# Designing a minibinder against a Sesamum RNase H-like protein

The starting design was a 90-residue minibinder with four helices, set against a reverse transcriptase RNase H-like domain-containing protein from Sesamum.

Target sequence: MQRVHELKQVCNNLPKLAIPQDEDELVVYTDANDYRWAAVLMKKTTTGEEPCRYTGGLFTEQQAQMWHINEKEFFAVWKAFKKWPLFLLAKEFTLKVDNTNVKVFLKNKLESKIEKTCIIRWQAECQYYCYNIVVIKSHENVLADFLTRDGGI

Starting binder: GKKARIRRAIRRVLRRYRRIQRREARGDDDDDDEDDEEFQLVRLLIQLKHEAREDGISAEEVIEMFREMAGGDEDFDELAFFFRRFVRRQ

Backbone model:
Amino acid sequence: MQRVHELKQVCNNLPKLAIPQDEDELVVYTDANDYRWAAVLMKKTTTGEEPCRYTGGLFTEQQAQMWHINEKEFFAVWKAFKKWPLFLLAKEFTLKVDNTNVKVFLKNKLESKIEKTCIIRWQAECQYYCYNIVVIKSHENVLADFLTRDGGI
Amino acid sequence: GKKARIRRAIRRVLRRYRRIQRREARGDDDDDDEDDEEFQLVRLLIQLKHEAREDGISAEEVIEMFREMAGGDEDFDELAFFFRRFVRRQ
Repeated sequence: MQRVHELKQVCNNLPKLAIPQDEDELVVYTDANDYRWAAVLMKKTTTGEEPCRYTGGLFTEQQAQMWHINEKEFFAVWKAFKKWPLFLLAKEFTLKVDNTNVKVFLKNKLESKIEKTCIIRWQAECQYYCYNIVVIKSHENVLADFLTRDGGI
Repeated sequence: GKKARIRRAIRRVLRRYRRIQRREARGDDDDDDEDDEEFQLVRLLIQLKHEAREDGISAEEVIEMFREMAGGDEDFDELAFFFRRFVRRQ
């Protein structure tokens, strides 16, 4: 019991929050699994990356049942963009994901007779942002993955 | 006076920002419509930029008014950062 409480305290104490400077590059990491999604906003400094913001949530029962994992991972990207326009609309940033299908949803022409209406809408809304996509390995997506699990919220 | 309009605009910015921060501090995620609150703050910052330009008030003068009106550094630092970035981009 006490060990579980101590773990929850450590996870709940994830830092908020460097304020980036104008010259700092911004990096967004996202991840999702069947039940949870998460995103982390990082700033890139000379010593590495520092967290600035994080967010996440549960899928509804219907979303969890009806959405393919690739759609859930794209949802995480769309939610991050919608959550952080104050950071992300003002300057080009880097988006890092560990799923190549997210890049397809963001960059390729999607056919409305194949894709859900929400997927088409999310793609359109993401076009307001200026960013580079980098596909990374799952072991490089540590904090976003952690937030989809026991460290989430 | 001329600055009264800008002070009202800054109050709108501060109220919206503080509402967002209070929501985040509570961890309240019941927010299908909350997705728009951050966009509304972007719109208020852009409106503030436009009104200041119309009234001949420089960006640095607006930032000093933020400092005076925020009462504490916590709200000022982040809002000044956002305002500077949107002043520089169209």

Binder helices 2 and 4 made most of the interface. F39, L41, V42, F81, F82 and F86 covered a hydrophobic patch formed by target P85, L86, F87, L89 and A90. Around it, binder E24 and E38 paired with target K83, D35 with target K79, and E78 with target R53.

All structures and binding changes here were computed, and none was measured. Each variant was built on, and compared with, the best design so far, called the reference. Residues belong to the binder unless assigned to the target.

## R84Y

R84Y, in helix 4, was expected to reduce affinity. The model could not place the variant reliably on the target. R84 had made no lasting contact there, so the contacts did not explain the loss.

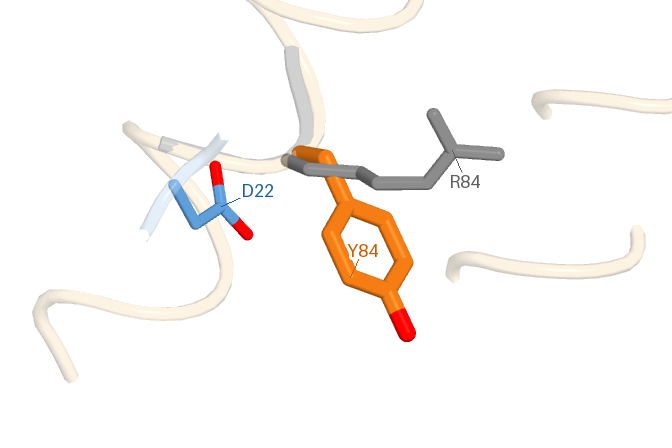
R84Y laid onto the earlier pose near target D22, with the old side chain gray, the new one orange and target residues blue. Throughout, dashed lines are the polar contacts of just the one model drawn; only those that persist from model to model count as bonds in the text.

## D29S, L45A and F81M

Together, D29S, L45A and F81M were expected to reduce affinity sharply, and no reliable binding arrangement emerged. Loop residue D29 had no consistent partner, and L45 in helix 2 only grazed target L86. In helix 4, however, F81 had rested against target I19, P20, Q21 and F87. Replacing that broad ring with flexible methionine was a plausible cause, though it was never tested alone.

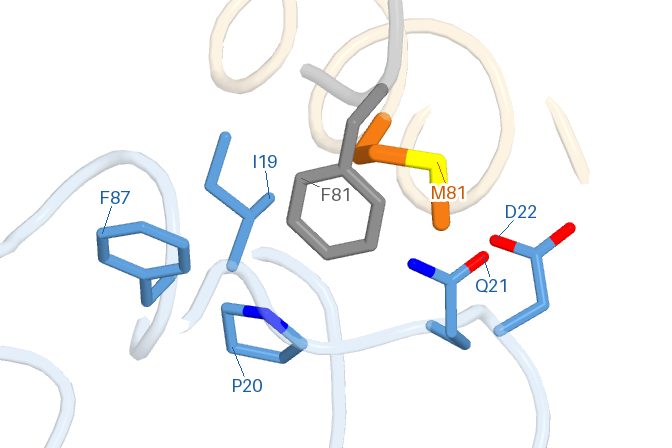
F81M with target I19, P20, Q21, D22 and F87.

## E34Y, F39R and I63V

A large drop in affinity was predicted for E34Y, F39R and I63V, with the binder's placement left uncertain. Neither E34 in helix 2 nor I63 in helix 3 had engaged the target. F39, in helix 2, had lain against target K82, P85 and L89. Arginine there may have been unsuitable, bringing positive charge to a nonpolar surface beside a lysine.

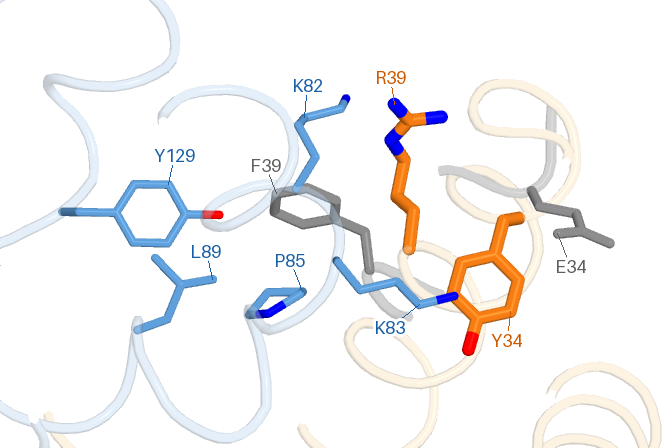
F39R and E34Y laid onto the earlier pose, with target K82, K83, P85, L89 and Y129.

## L41V

Shortening a helix 2 side chain with L41V was expected to enhance affinity. Valine kept leucine's contact with target L86. Meanwhile Y17 reached that same residue and V42 reached target L89, although R85 lost a hydrogen bond to the backbone of target F87. The smaller side chain perhaps let its neighbors settle closer. This variant became the reference.

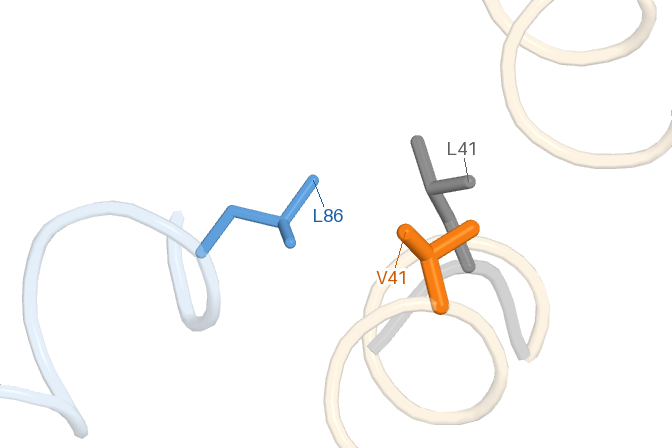
L41V beside target L86.

## V42F, F86M and R89E

The combination of V42F, F86M and R89E was expected to lower affinity. In helix 2, F42 gained target A90 but lost target P85. In the terminal loop, F86 had covered target L86, L89 and A90, whereas methionine only brushed A90. E89 gained contact with target K91 but gave up a hydrogen bond to the backbone of target L89. Thinner hydrophobic coverage may have contributed to the loss.

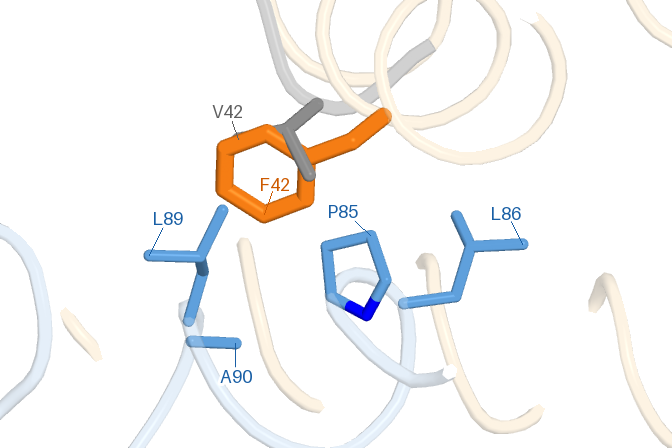
V42F with target P85, L86, L89 and A90.

## R85N

Affinity was expected to rise with R85N in helix 4. Arginine had hydrogen-bonded to the backbone of target D22, but also sat close to positively charged target K91. Asparagine hydrogen-bonded to D22 and touched target A90, probably relieving the repulsion.

The binder also shifted. D77, E78 and L79 picked up target I19, F87 and L86, respectively, while V42, F81 and F82 each lost a contact. R85N joined L41V in the reference.

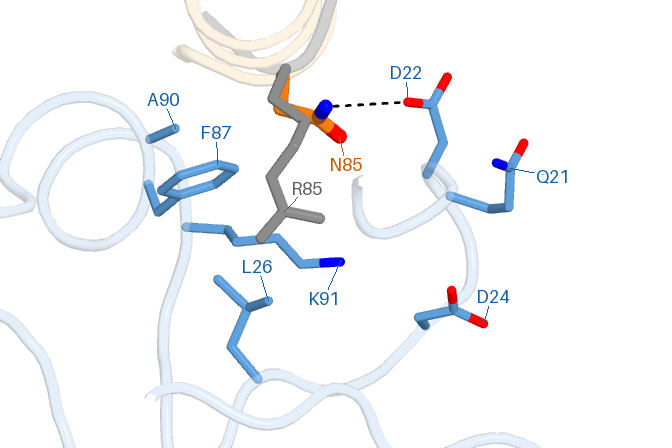
R85N with target Q21, D22, L26, F87, A90 and K91.

## A4R

A4R was expected to leave affinity about unchanged. Neither side chain at this helix 1 position engaged the target, and F39's loss of contact with target P85 had little apparent effect. The substitution was not kept.

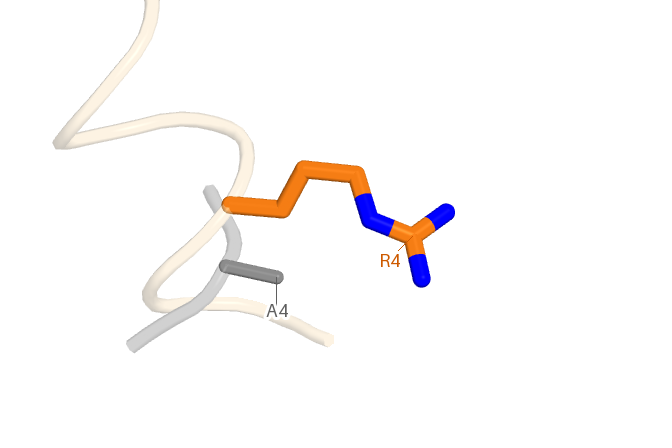
A4R, with no target residue near enough to be drawn.

## E38D, D75E and V87A

The model predicted reduced affinity for E38D, D75E and V87A. E38 in helix 2 had leaned on target P85, while the shorter aspartate only skimmed target K82 and P85. The two loop positions changed little: 75 stayed clear of the target, and 87 remained at the fringe of target A90. F39 and V42 lost target P85 and L86, respectively, suggesting that helix 2 had loosened.

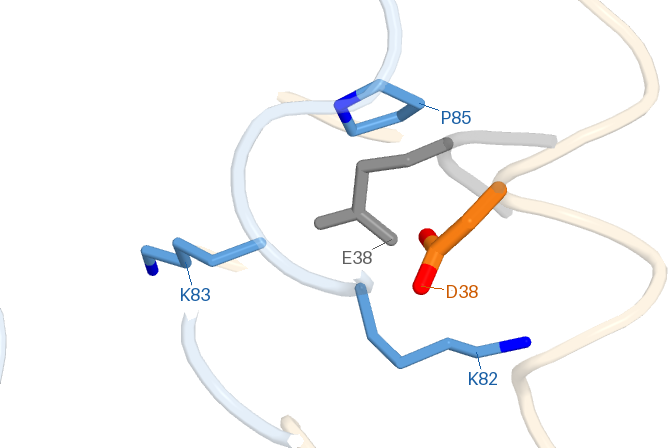
E38D with target K82, K83 and P85.

## D35N, E38A and L79I

D35N, E38A and L79I were expected to reduce affinity. In helix 2, N35 made fuller contact with target K82 and A38 still met target P85, but two negative charges had been removed near the target's lysines. In helix 4, isoleucine at 79 scarcely reached target L86, which leucine had contacted well. R84 also lost a salt bridge to target D22 that was present in the reference. Any of these changes could have outweighed the new contacts made by V42 and E78.

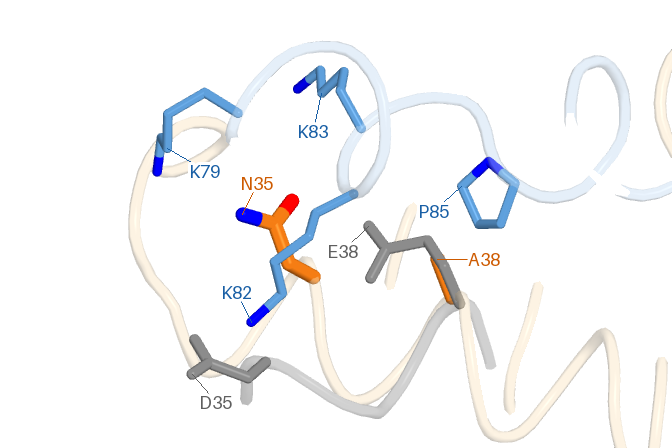
E38A and D35N with target K79, K82, K83 and P85.

## E78D, R84W and R89I

With E78D, R84W and R89I, expected affinity fell steeply, and the model found no dependable placement. In helix 4, E78 had paired with target R53 and touched target F87, while R84 had paired with target D22. Loop residue R89 had no regular partner. Aspartate retained a negative charge, but tryptophan could not form a salt bridge, making R84W a reasonable suspect.

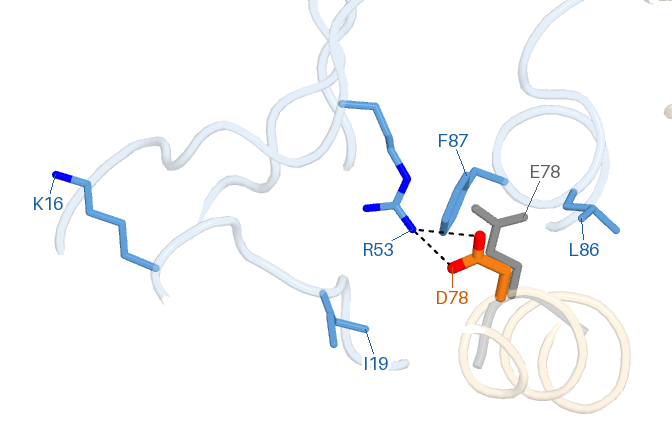
E78D with target K16, I19, R53, L86 and F87.

## E34Y, E38Q and E78D

E34Y, E38Q and E78D together were expected to enhance affinity. In helix 2, Y34 lay against target K83, where glutamate had made no contact. Q38 kept target P85 and added hydrogen bonds to the backbone of target K82 and K83; its amide can donate such bonds, unlike a carboxylate. D78 preserved the salt bridge to target R53 and the contact with target F87, and added target L86.

D29 replaced E24 as the charged partner of target K83, R23 no longer sat near that lysine, and V41 lost target L86. No single substitution could be credited, but E34Y and E78D, both present in earlier losing variants, were evidently tolerable in this setting. All three entered the reference.

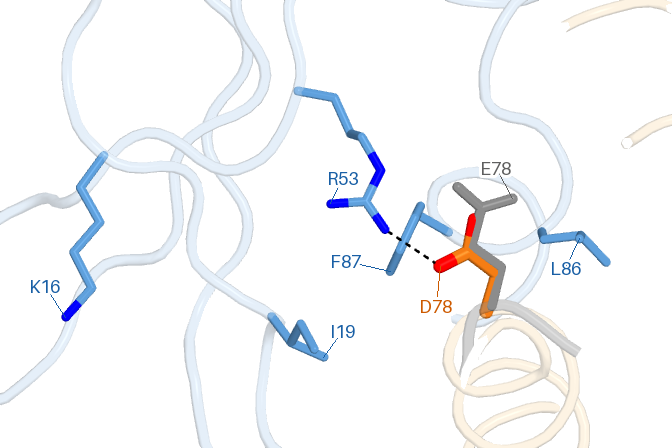
E78D with target K16, I19, R53, L86 and F87.

## R84Y on the updated reference

Applied to this reference, R84Y was expected to reduce affinity. Tyrosine still touched target D22 but could not reproduce arginine's salt bridge. This suggested that the charge mattered in the current pose, although it could not explain the same substitution's cost in the starting design.

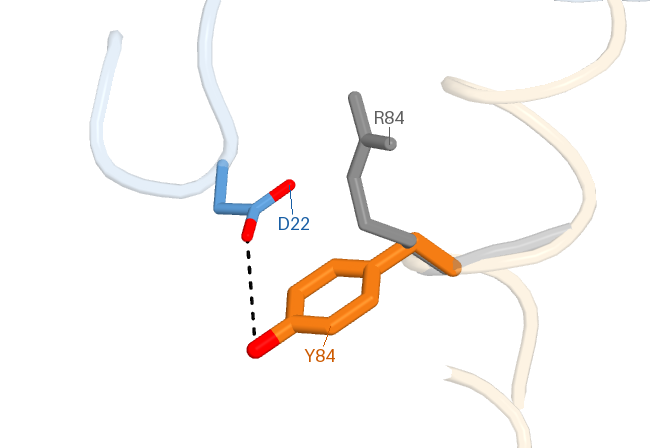
R84Y beside target D22.

## D77S

Little change in affinity was expected from D77S. Both side chains rested against target I19 from helix 4, so the contact apparently did not need a charge. The reference kept D77.

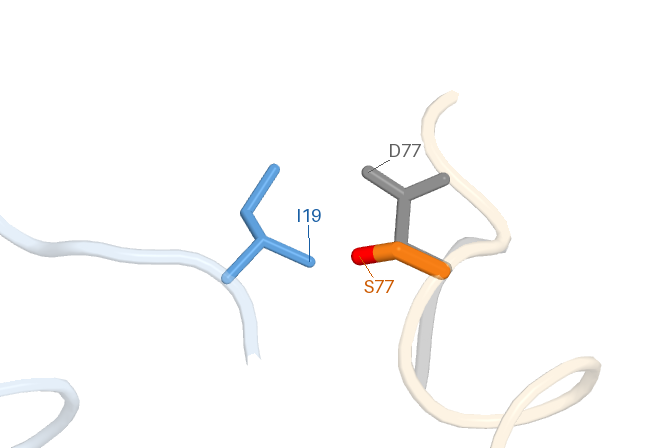
D77S beside target I19.

## I6V, E61D and R84Y

Combining I6V, E61D and R84Y was expected to reduce affinity greatly. Positions 6 and 61, in helices 1 and 3, stayed away from the target. Y84 again touched target D22 without a salt bridge. In addition, D78 lost its pairing with target R53 and N85 its hydrogen bond to target D22. The loss of these polar anchors may explain why the drop exceeded that of R84Y alone, despite new contacts from V41 and F81.

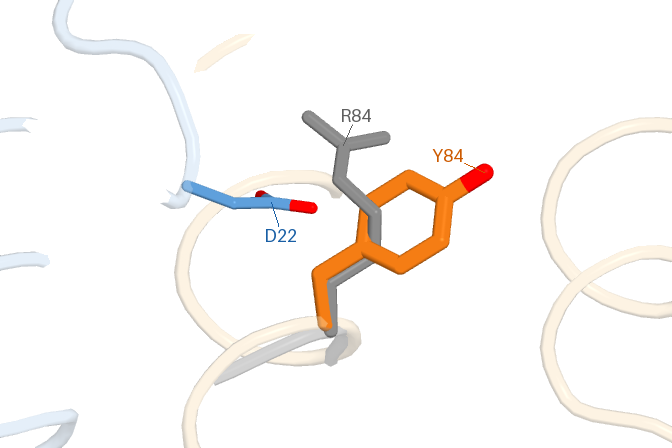
R84Y beside target D22.

## I6V, K49V and D77S

Predicted affinity held roughly steady with I6V, K49V and D77S. Position 6 and helix 2 position 49 remained outside the interface, and S77 only grazed target I19. Q38 and N85 each lost a hydrogen bond and D78 lost target L86. Gains elsewhere, including a salt bridge from R88 to target D22, may have compensated. The reference stood.

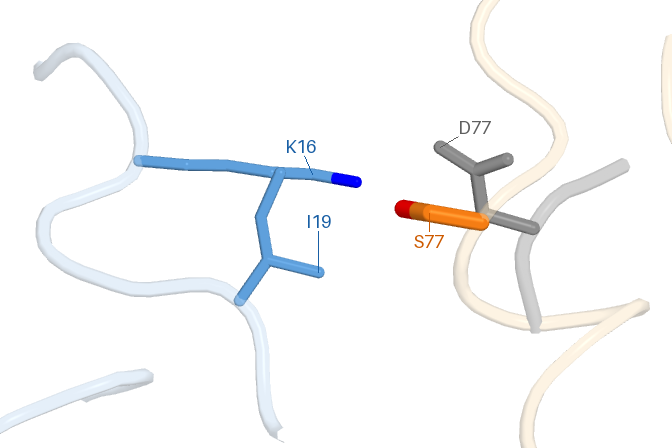
D77S with target K16 and I19.

## G1S, V42I and F86Y

G1S, V42I and F86Y were expected to have little effect on affinity. The N-terminal residue stayed clear of the target. I42 added target L86 to valine's contacts with target P85 and L89, and Y86 met target A90 as phenylalanine had. D75 and D78 gained salt bridges to target K16. The extra contacts brought no clear predicted benefit, and the substitutions were not kept.

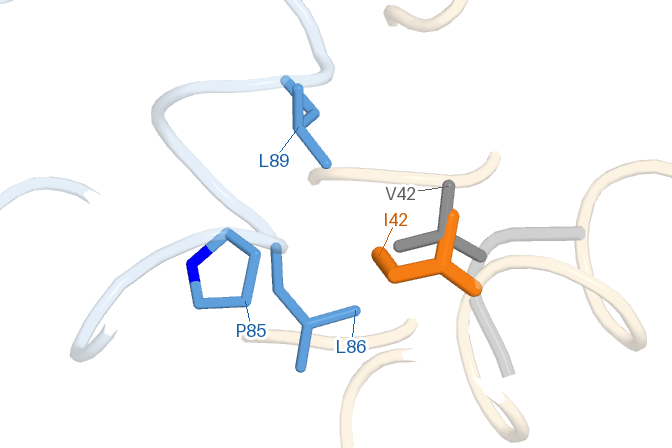
V42I with target P85, L86 and L89.

## The resulting design

The best design carried E34Y, E38Q, L41V, E78D and R85N. Its interface was modelled with confidence, and its expected affinity was far above that of the starting design.

Final binder: GKKARIRRAIRRVLRRYRRIQRREARGDDDDDDYDDEQFQVVRLLIQLKHEAREDGISAEEVIEMFREMAGGDEDFDDLAFFFRNFVRRQ

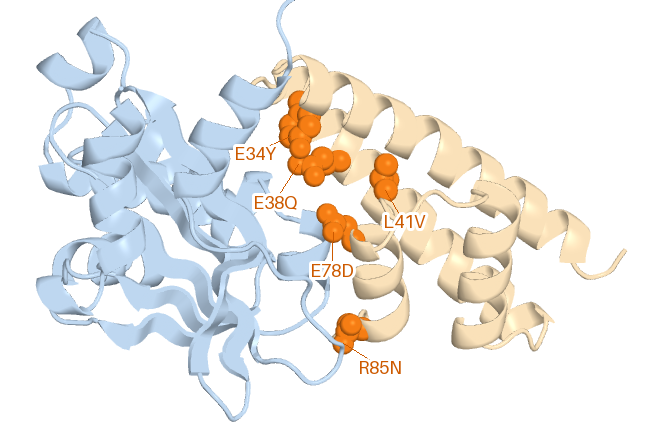
The final complex, with the target pale blue, the binder pale orange and side chains that differ from the start as orange spheres.

## What the predictions favored

The predictions favored a hydrophobic center, with F39, V42, L79, F81, F82 and F86 covering target P85, L86, F87, L89 and A90. Valine was preferred to leucine at 41. Isoleucine at 42 and tyrosine at 86 were tolerated together.

Around that center, they favored matched polar partners: acidic residues at 29, 30 and 35 for target K83, K79 and K82, and an acid at 78 for target R53. Arginine at 84 and neutral asparagine at 85 suited target D22. Tyrosine at 34 and glutamine at 38 fitted the target's K82–K83 segment, though their benefit was seen only jointly with E78D.

The clearest things to avoid were tyrosine at 84 and arginine at 85, close to target K91. Combinations that replaced the aromatic ring at 39, 81 or 86, or shortened the side chain at 38, also lowered predicted affinity, although those substitutions were never isolated.